# A minibinder on the outer face of a cupin barrel

The binder covers a mixed surface of its target, a cupin 2 conserved barrel domain-containing protein from Pseudomonadota. Part of that surface is helical, with Pro43, Asn46, Glu178, Val181, Gln182 and Ala185. Beside it lie the strand residues Val104, Glu175 and Tyr176, a glycine-rich loop running from Glu65 to Leu68, and the target's C-terminal tail from Gln188 to Gln192. The patch is therefore partly greasy, partly acidic and partly exposed backbone.

Target sequence: MIEHNQNPTNSNRIIPCRVASRQEMLTRVARFADLRGASTGLPDMNHPLGVRTLMNVIGFAPPEEGGLSPVGSAASAAAAIAINEGFNLGFASAKPGCGAFAHVHDTNETFMPLTGRWRFFFNEGSEQEHVDLGPYDVISMPAGIARGFENITEGDPEAESLLLYVIAGTQPKVEYTENAVQRFAPYQPNTQ

The binder is a 64-residue minibinder, a helix followed by three strands. In the starting model, strand 1 ran along the target's tail, strand 3 paired with the target's Tyr176 and Gly66, and binder Lys16 and Lys49 formed salt bridges with the target's Glu65 and Glu178.

Starting binder sequence: MLSEKGQKFYEKAKAKLRAKGIDPDDPNSKLEPYLAYESKDGYLDIILKNKKTGLISVFQFKFK

Folding the sequences together gives this model.
Amino acid sequence: MIEHNQNPTNSNRIIPCRVASRQEMLTRVARFADLRGASTGLPDMNHPLGVRTLMNVIGFAPPEEGGLSPVGSAASAAAAIAINEGFNLGFASAKPGCGAFAHVHDTNETFMPLTGRWRFFFNEGSEQEHVDLGPYDVISMPAGIARGFENITEGDPEAESLLLYVIAGTQPKVEYTENAVQRFAPYQPNTQ
Amino acid sequence: MLSEKGQKFYEKAKAKLRAKGIDPDDPNSKLEPYLAYESKDGYLDIILKNKKTGLISVFQFKFK
Repeated sequence: MIEHNQNPTNSNRIIPCRVASRQEMLTRVARFADLRGASTGLPDMNHPLGVRTLMNVIGFAPPEEGGLSPVGSAASAAAAIAINEGFNLGFASAKPGCGAFAHVHDTNETFMPLTGRWRFFFNEGSEQEHVDLGPYDVISMPAGIARGFENITEGDPEAESLLLYVIAGTQPKVEYTENAVQRFAPYQPNTQ
Repeated sequence: MLSEKGQKFYEKAKAKLRAKGIDPDDPNSKLEPYLAYESKDGYLDIILKNKKTGLISVFQFKFK
């Protein structure tokens, strides 16, 4: 009788494997040319320097009624791949001088420019700093810091530039800083 | 000032917030009134300031 040596390894990780149908996999494809843009839904988009288009690709769970979606209600509703993967992913386009005002998430937010040059700022007031990034550069914004961005591309003031954004979490939250609200609130009709 | 329509809807929207445990009119609430406005997108935005952090929560209710 031959004795078998059974030594379990220190790794107990097993990766399940299955066959996915073509039909299933096609629901996980988004072609850039087919993406629908949304230029409304976030309060800072009403400011002339907050104008931008969001093309939401991988979505997340919508906020509870009345809550603000981190990408705005219009982009949130238009996710091209309507699945919840523990992160959101999409594109933002904006003209030079435009971007997102100072805001905070409860999760990580990561940016990668695809065209143009972009300023990514963090913190506010005397602590505010920035970095300027070009195509394929990456910045990862920790939860709990104020952050925002601006297209700083020189040249044609009407030419839009593109960045990729990723927001971690299944239902990430967003809050604005008081200064950001003071900047965009005057651009709303009927304020009190 | 909110429009007449906006003011009526503001009270309805505050009632929805109270049902979720957010009472903007309660002086003991962690969130205090900051602003409200009718957005260009047809929403009423209720803007509350977090007393502890100073950050601003935006609540949006479609009314147009």

Every structure and every outcome described here was computed; nothing was measured at the bench. "The parent" is always the best design so far, and each mutant was compared with it.

## p.Leu35Lys

Leu35 sits on strand 1 of the binder. In the parent it made only light contact with the target's Val181, Ala185, Thr191 and Gln192. The substitution replaced a greasy side chain with a long, charged one.

With p.Leu35Lys installed, the binder was predicted to prove an inferior binder, and the parent was kept. Lys35 lay more firmly against the target's Ala185, so contact was not simply lost. A likely reason is that a positive charge gains little beside alanine and valine.

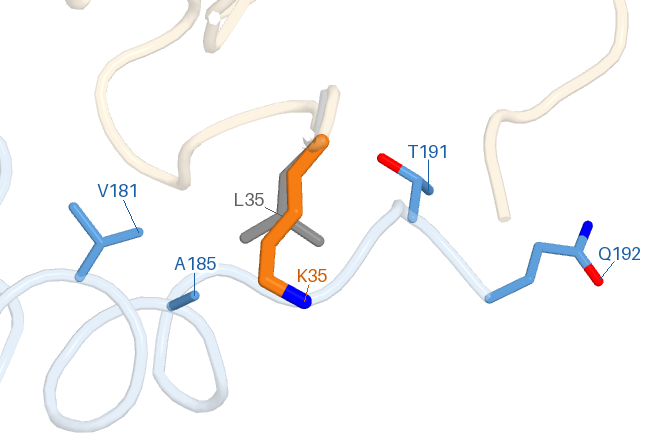
Close-up of p.Leu35Lys, with the old side chain in gray, the new one in orange and the target's Val181, Ala185, Thr191 and Gln192 in blue. Each close-up shows one of several predicted models, with close polar atoms joined by dashes; the text counts only contacts that most of the models share.

## p.Glu38Asp, p.Asp45Arg and p.Ile47Leu

Three substitutions came together. Glu38, on strand 1, paired through its backbone with the target's Pro189 and Asn190, and its side chain hydrogen-bonded to Asn190. On strand 2, Asp45 brushed the target's Pro43 and Ile47 brushed its Val181.

The interaction made by this triple mutant was predicted to gain strength over the parent, so all three substitutions were carried forward. Arg45 now rested on the target's Pro43 and Leu47 on its Val181, while binder Lys40 gained contact with Pro189. Asp38, however, kept only glancing contacts with the tail. The firmer strand 2 contacts may have helped, but the three changes cannot be separated.

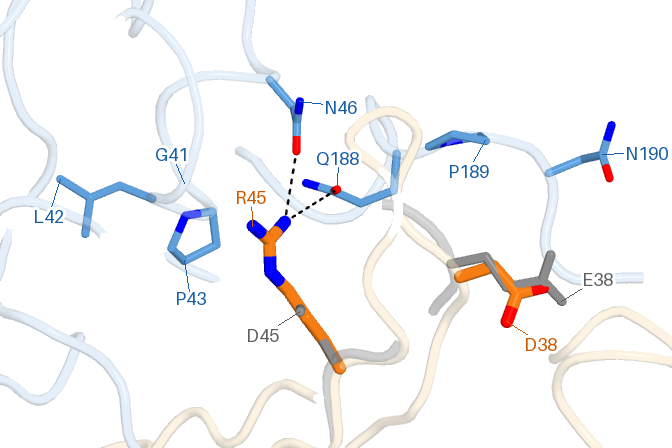
Close-up of p.Glu38Asp and p.Asp45Arg, with the target's Gly41, Leu42, Pro43, Asn46, Gln188, Pro189 and Asn190.

## p.Lys40Pro, p.Ile56Phe and p.Gln60Phe

In the new parent, Lys40 lay against the target's Asn46 and Pro189. Ile56, on strand 3, paired through its backbone with Tyr176 and covered Glu178 and Val181. Gln60 paired with the backbone of Gly66, used its side chain to hydrogen-bond to the backbone of Gly41, and touched Leu68.

Introduced into the binder, the three substitutions gave a predicted affinity that was severely compromised, and the parent stayed. Pro40 lost the target altogether. Phe56 and Phe60 kept their backbone pairing and gained neighbors, but the side-chain bond to Gly41 was gone, as was binder Tyr34's contact with the target's Glu178. Phenylalanine cannot replace glutamine's hydrogen bond, which may be part of the cost; the share of each change is unknown.

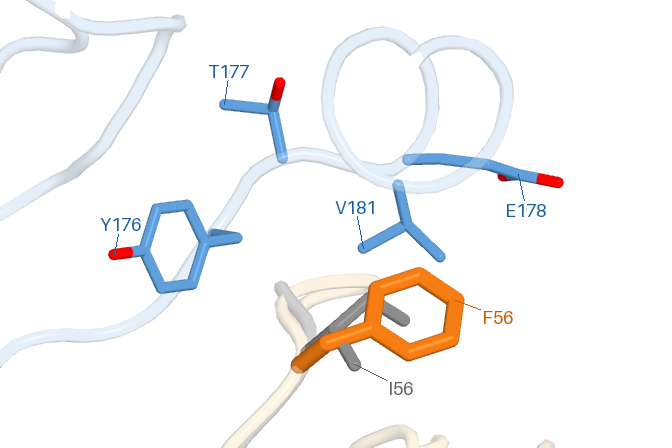
Close-up of p.Ile56Phe, with the target's Tyr176, Thr177, Glu178 and Val181.

## p.Glu4Arg

Glu4 lies on the binder's helix and had no lasting contact with the target. The substitution reversed its charge.

According to the prediction, p.Glu4Arg made the binder no better or worse at holding the target, and the parent was unchanged. Arg4 found no partner either. Binder Lys20 picked up a hydrogen bond to the backbone of the target's Glu65, with no visible benefit. The likely reading is that position 4 is simply too remote to matter much.

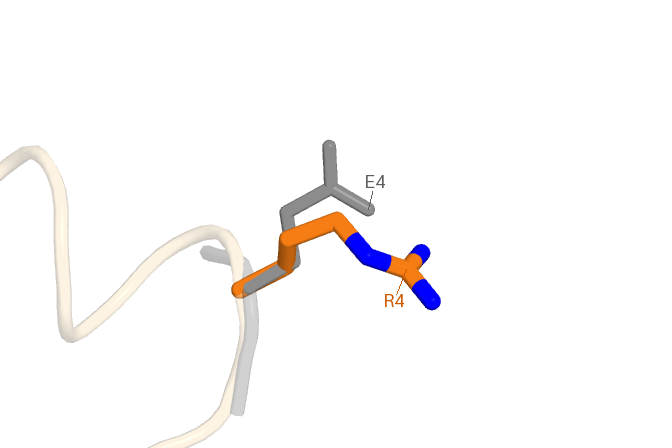
Close-up of p.Glu4Arg, where no target residue is close enough to be drawn.

## p.Arg45Ser, p.Ile56Tyr and p.Val58Leu

Arg45 rested on the target's Pro43. Ile56 had its backbone pairing with Tyr176 and its cover over Glu178 and Val181. Val58, also on strand 3, nestled among the target's Pro43, Leu68 and Tyr176.

With these three installed, the mutant was predicted to prove a far inferior binder, and the parent was retained. Ser45 only grazed Gly41. Tyr56 kept the backbone pairing and even added a hydrogen bond to Glu178, but binder Tyr34 lost its own bond to that residue. Leu58 was left with scattered, light contacts. Leucine's extra bulk may have suited the site poorly, though the result belongs to all three substitutions together.

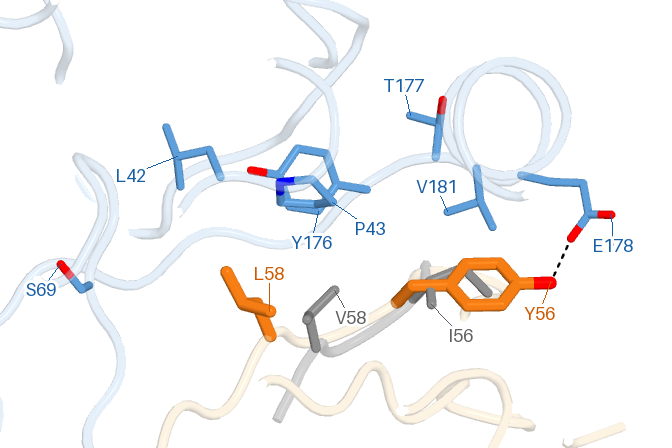
Close-up of p.Ile56Tyr and p.Val58Leu, with the target's Leu42, Pro43, Ser69, Tyr176, Thr177, Glu178 and Val181.

## p.Ser39Asp

Ser39, on strand 1, made only light contact with the target's Asn46, Gln188 and Pro189. The substitution put a longer, negatively charged side chain there.

The interaction made by the p.Ser39Asp mutant was predicted to gain strength over the parent, and Asp39 was carried forward. It hydrogen-bonded to the target's Asn46 and settled against Pro189. Binder Leu35 also gained firm contact with Ala185 and Thr191, while Lys40 and Arg45 lost theirs. Aspartate probably helps because it is polar and reaches further than serine toward the asparagine.

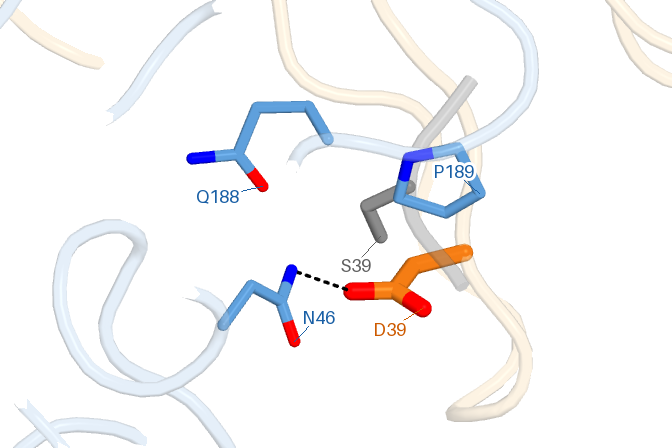
Close-up of p.Ser39Asp, with the target's Asn46, Gln188 and Pro189.

## p.Ser57Ile

Ser57, on strand 3, hydrogen-bonded to the target's Glu175. Isoleucine is larger and cannot make that bond through its side chain.

Introduced into the binder, p.Ser57Ile gave a predicted affinity that was conserved, and the parent stayed as it was. Ile57 lay against Glu175 instead of bonding to it. The added surface may have offset the lost hydrogen bond.

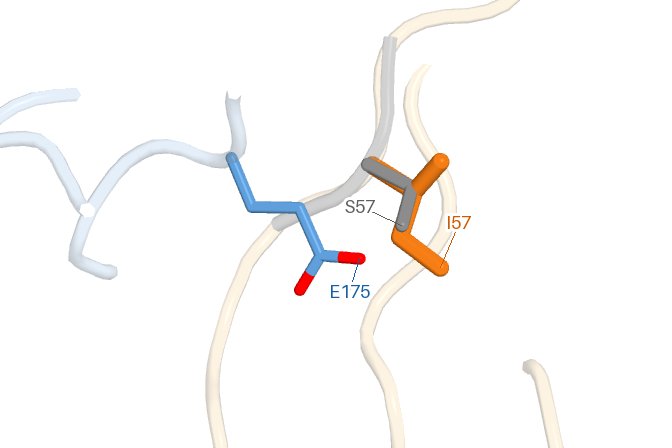
Close-up of p.Ser57Ile, with the target's Glu175.

## p.Tyr37Arg

Tyr37, on strand 1, spread over the target's Gln188, Pro189 and Thr191. The substitution exchanged its aromatic ring for a flexible, charged chain.

According to the prediction, p.Tyr37Arg made the binder worse at holding the target, so the parent was kept. Arg37 hydrogen-bonded to the backbone of the target's Ala185 and Tyr187, and binder Asp39 and Lys40 formed new bonds to Gln188. Against that, binder Met1, Leu2 and Leu35 lost contacts with Thr191, Gln192 and Ala185. The aromatic surface against the proline was probably worth more than the new hydrogen bonds.

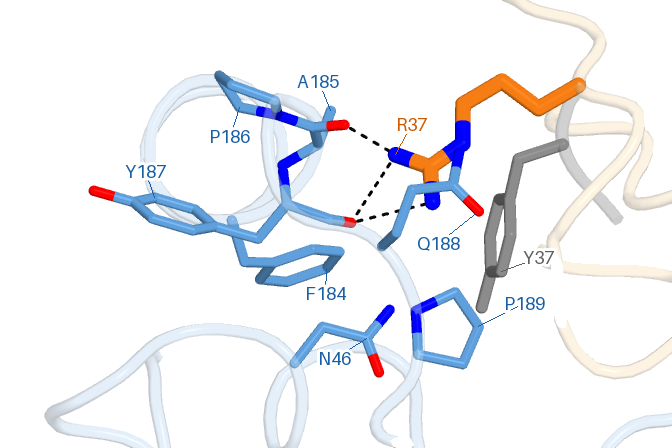
Close-up of p.Tyr37Arg, with the target's Asn46, Phe184, Ala185, Pro186, Tyr187, Gln188 and Pro189.

## p.Tyr34His, p.Leu47Arg and p.Phe59Leu

Tyr34, on strand 1, hydrogen-bonded to the target's Glu178 and Gln182 and covered Val181. Leu47 rested on Val181 as well, and Phe59 made light contact with Gly66.

With this trio installed, the mutant was predicted to prove a far inferior binder, and the parent was retained. His34 touched nothing lasting, while Arg47 reached both Val181 and Ala185 and Leu59 sat more firmly on Gly66. Losing tyrosine's large, bond-forming side chain is the most visible damage, but the other two changes could have contributed.

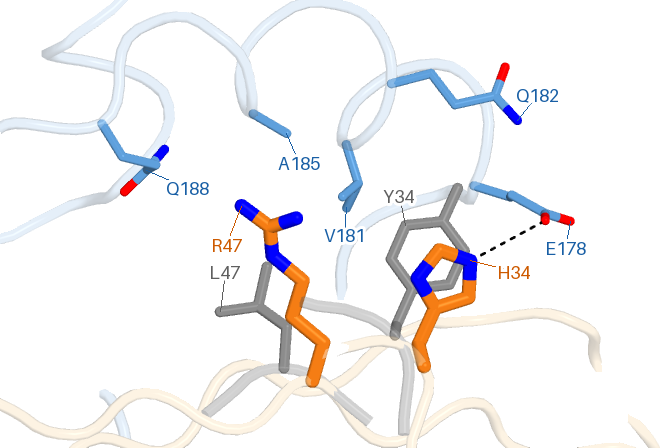
Close-up of p.Tyr34His and p.Leu47Arg, with the target's Glu178, Val181, Gln182, Ala185 and Gln188.

## p.Lys16Ile

Lys16, on the helix, formed a salt bridge with the target's Glu65. Isoleucine removed the charge.

The interaction made by the p.Lys16Ile mutant was predicted to keep the strength of the parent, which stayed in place. Ile16 only skimmed Glu65, and binder Lys20 lost its hydrogen bond to that residue's backbone. The salt bridge therefore seems to add little, perhaps because water competes for exposed charges.

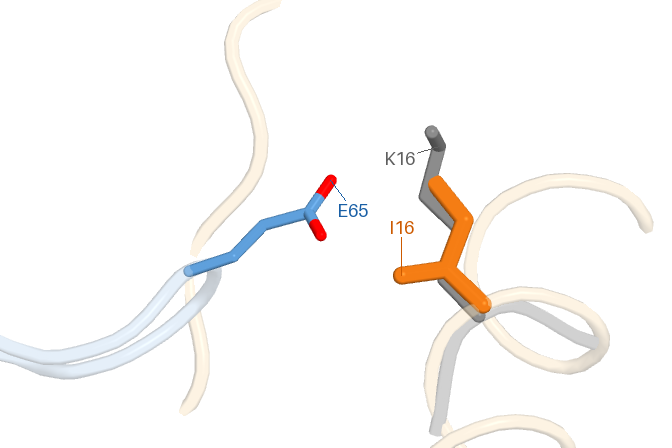
Close-up of p.Lys16Ile, with the target's Glu65.

## p.Asp38Thr

In this parent, Asp38 was well engaged with the target's Asn190, through backbone pairing, hydrogen bonds from both backbone and side chain, and direct contact. Threonine is polar but uncharged.

Introduced into the binder, p.Asp38Thr gave a predicted affinity that was compromised, and the parent was kept. Thr38 merely skirted Pro189 and Asn190. Binder Arg45 and Phe59 gained contacts, while Met1, Leu35 and Tyr37 lost some. The likely cost was the loss of aspartate's charged group beside the asparagine.

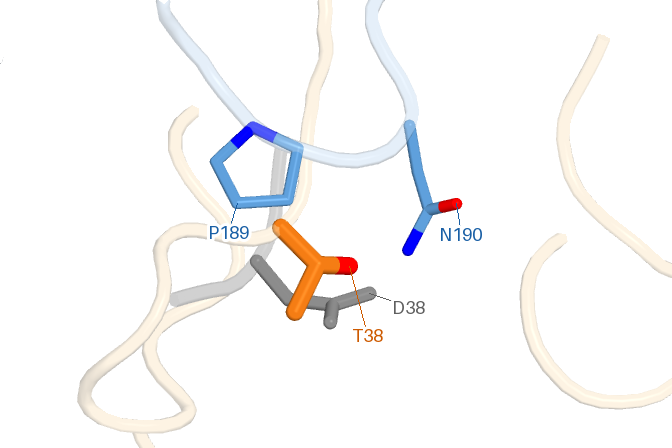
Close-up of p.Asp38Thr, with the target's Pro189 and Asn190.

## p.Leu35Ile, p.Asp39Pro and p.Phe61His

Leu35 now lay firmly on the target's Ala185 and Thr191. Asp39 held Asn46 and touched Pro189, and Phe61, on strand 3, covered Gly66.

According to the prediction, the triple mutant was much worse at holding the target, and the parent stood. Ile35 and His61 had no lasting contact, and Pro39 barely met Pro189. Contacts from binder Met1, Leu2 and Asp38 to the target's tail were lost too. Proline has no polar group to replace aspartate's bond to Asn46, which probably hurt, but the blame cannot be divided.

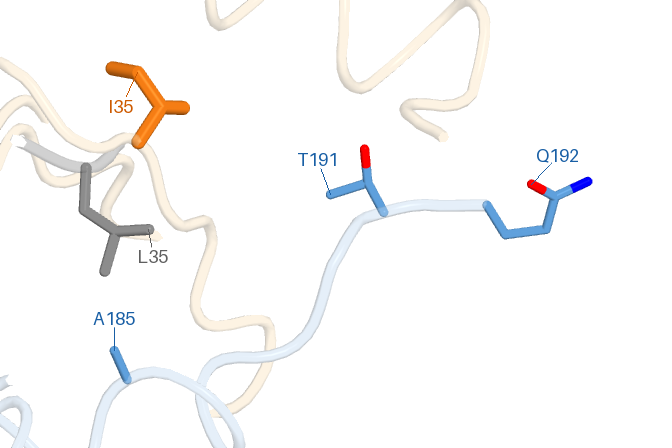
Close-up of p.Leu35Ile, with the target's Ala185, Thr191 and Gln192.

## p.Tyr10Leu, p.Leu35Lys and p.Leu55Lys

Tyr10, on the helix, touched the target's Gln192 lightly. Leu35 covered Ala185 and Thr191, and Leu55, on strand 3, lay on Val104, Glu175 and Thr177.

With these installed, the mutant was predicted to prove a far inferior binder, and the parent was unchanged. The whole binder shifted on the target. Leu10 touched nothing lasting, and both new lysines made only weak contacts. Placing two charges where leucines had covered the target probably favored the shift, though the combination hides each contribution.

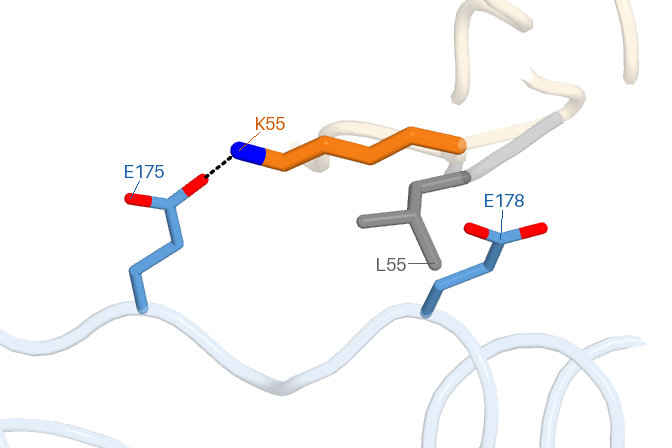
Close-up of p.Leu55Lys, with the old binder laid onto the new pose and the target's Glu175 and Glu178.

## p.Leu2Ile, p.Tyr10Trp and p.Leu35Phe

Leu2, in the N-terminal loop, lay against the target's Gln192, which Tyr10 also touched lightly. Leu35 had its usual place on Ala185 and Thr191.

The interaction made by this triple mutant was predicted to lose a great deal of strength against the parent, which was kept. Ile2 and Trp10 had no lasting contact. Phe35 covered Ala185 and Gln188 but no longer Thr191. Backbone pairing by binder Met1 and Asp38 with the tail disappeared. The larger aromatic side chains may have crowded this edge, but the contacts do not show which change did the harm.

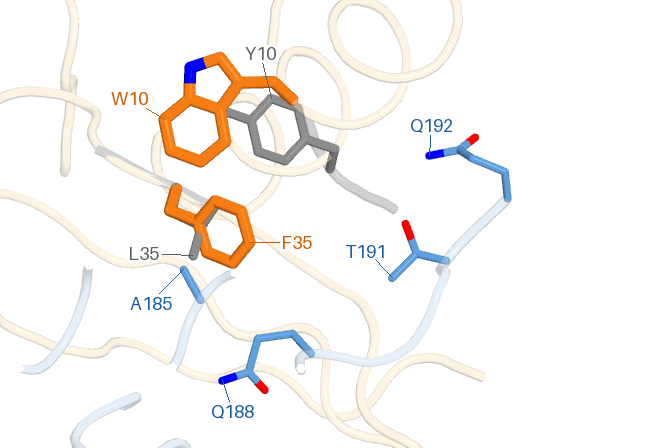
Close-up of p.Leu35Phe and p.Tyr10Trp, with the target's Ala185, Gln188, Thr191 and Gln192.

## p.Val58Phe

Val58 nestled against the target's Pro43, Leu68 and Tyr176. Phenylalanine is also greasy, but much larger.

Introduced into the binder, p.Val58Phe gave a predicted affinity that was severely compromised, and the parent stayed. Phe58 kept all three neighbors and added Val181 and Phe184. Yet binder Leu35 lost Ala185, Tyr37 lost Pro189 and Asp39 lost its bond to Asn46. The ring was probably too big for the site, displacing contacts elsewhere.

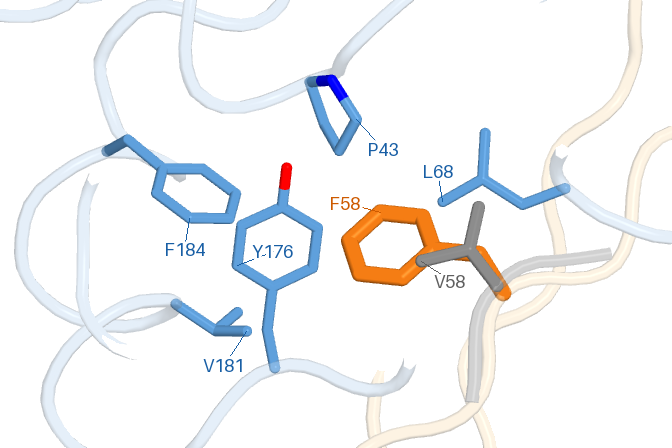
Close-up of p.Val58Phe, with the target's Pro43, Leu68, Tyr176, Val181 and Phe184.

## p.Leu2Ile, p.Asp39Ser and p.Lys49Arg

Leu2 lay on the target's Gln192, Asp39 bonded to Asn46 and touched Pro189, and Lys49, on strand 2, held Glu178 by a salt bridge and close contact.

According to the prediction, these three made the binder worse at holding the target, and the parent was kept. Ile2 lost Gln192, and Ser39 only grazed Pro189. Arg49 preserved the salt bridge but not the closer contact. The shorter serine's loss of Asn46 is a plausible contributor, not an isolated cause.

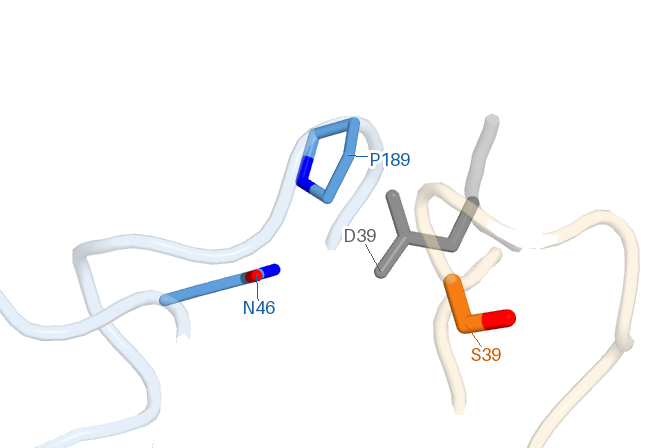
Close-up of p.Asp39Ser, with the target's Asn46 and Pro189.

## The final design

The best design was the parent carrying p.Glu38Asp, p.Ser39Asp, p.Asp45Arg and p.Ile47Leu. It was predicted to bind far better than the starting design.

Final binder sequence: MLSEKGQKFYEKAKAKLRAKGIDPDDPNSKLEPYLAYDDKDGYLRILLKNKKTGLISVFQFKFK

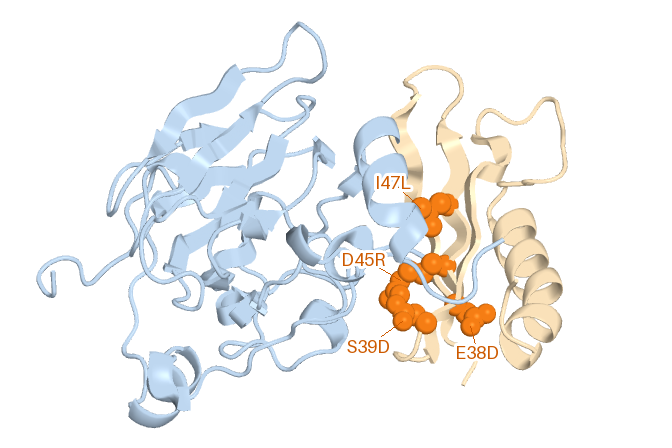
The whole final complex, with the target in pale blue, the binder in pale orange and the side chains that differ from the start as orange spheres.

## What this target wants from a binder

The predictions favor a strand 1 that follows the target's tail with alternating chemistry. Position 39 wants a short acidic side chain for Asn46, the clearest single gain. Position 38 favors aspartate over threonine beside Asn190; its advantage over glutamate was seen only alongside other changes. Position 37 wants an aromatic ring over Pro189 rather than arginine, and position 35 wants leucine rather than lysine near Ala185. Isoleucine and phenylalanine at 35 also appeared in poor mutants, but never alone.

On strand 3, position 58 needs a compact greasy residue such as valine; phenylalanine alone was very costly, and leucine failed in company. Keeping Ile56, Leu55, Gln60 and Phe61 is prudent, as is keeping Tyr34 on strand 1, though their replacements were tested only in combinations. Arg45 and Leu47 on strand 2 arrived together in a better design, so their separate worth is unknown.

The predictions were tolerant at positions 4, 16 and 57, where even losing a salt bridge or a hydrogen bond changed little. The main things to avoid are charge in the greasy patch, bulk at position 58, and trusting a longer list of contacts, since several mutants gained contacts and were still predicted to bind less well.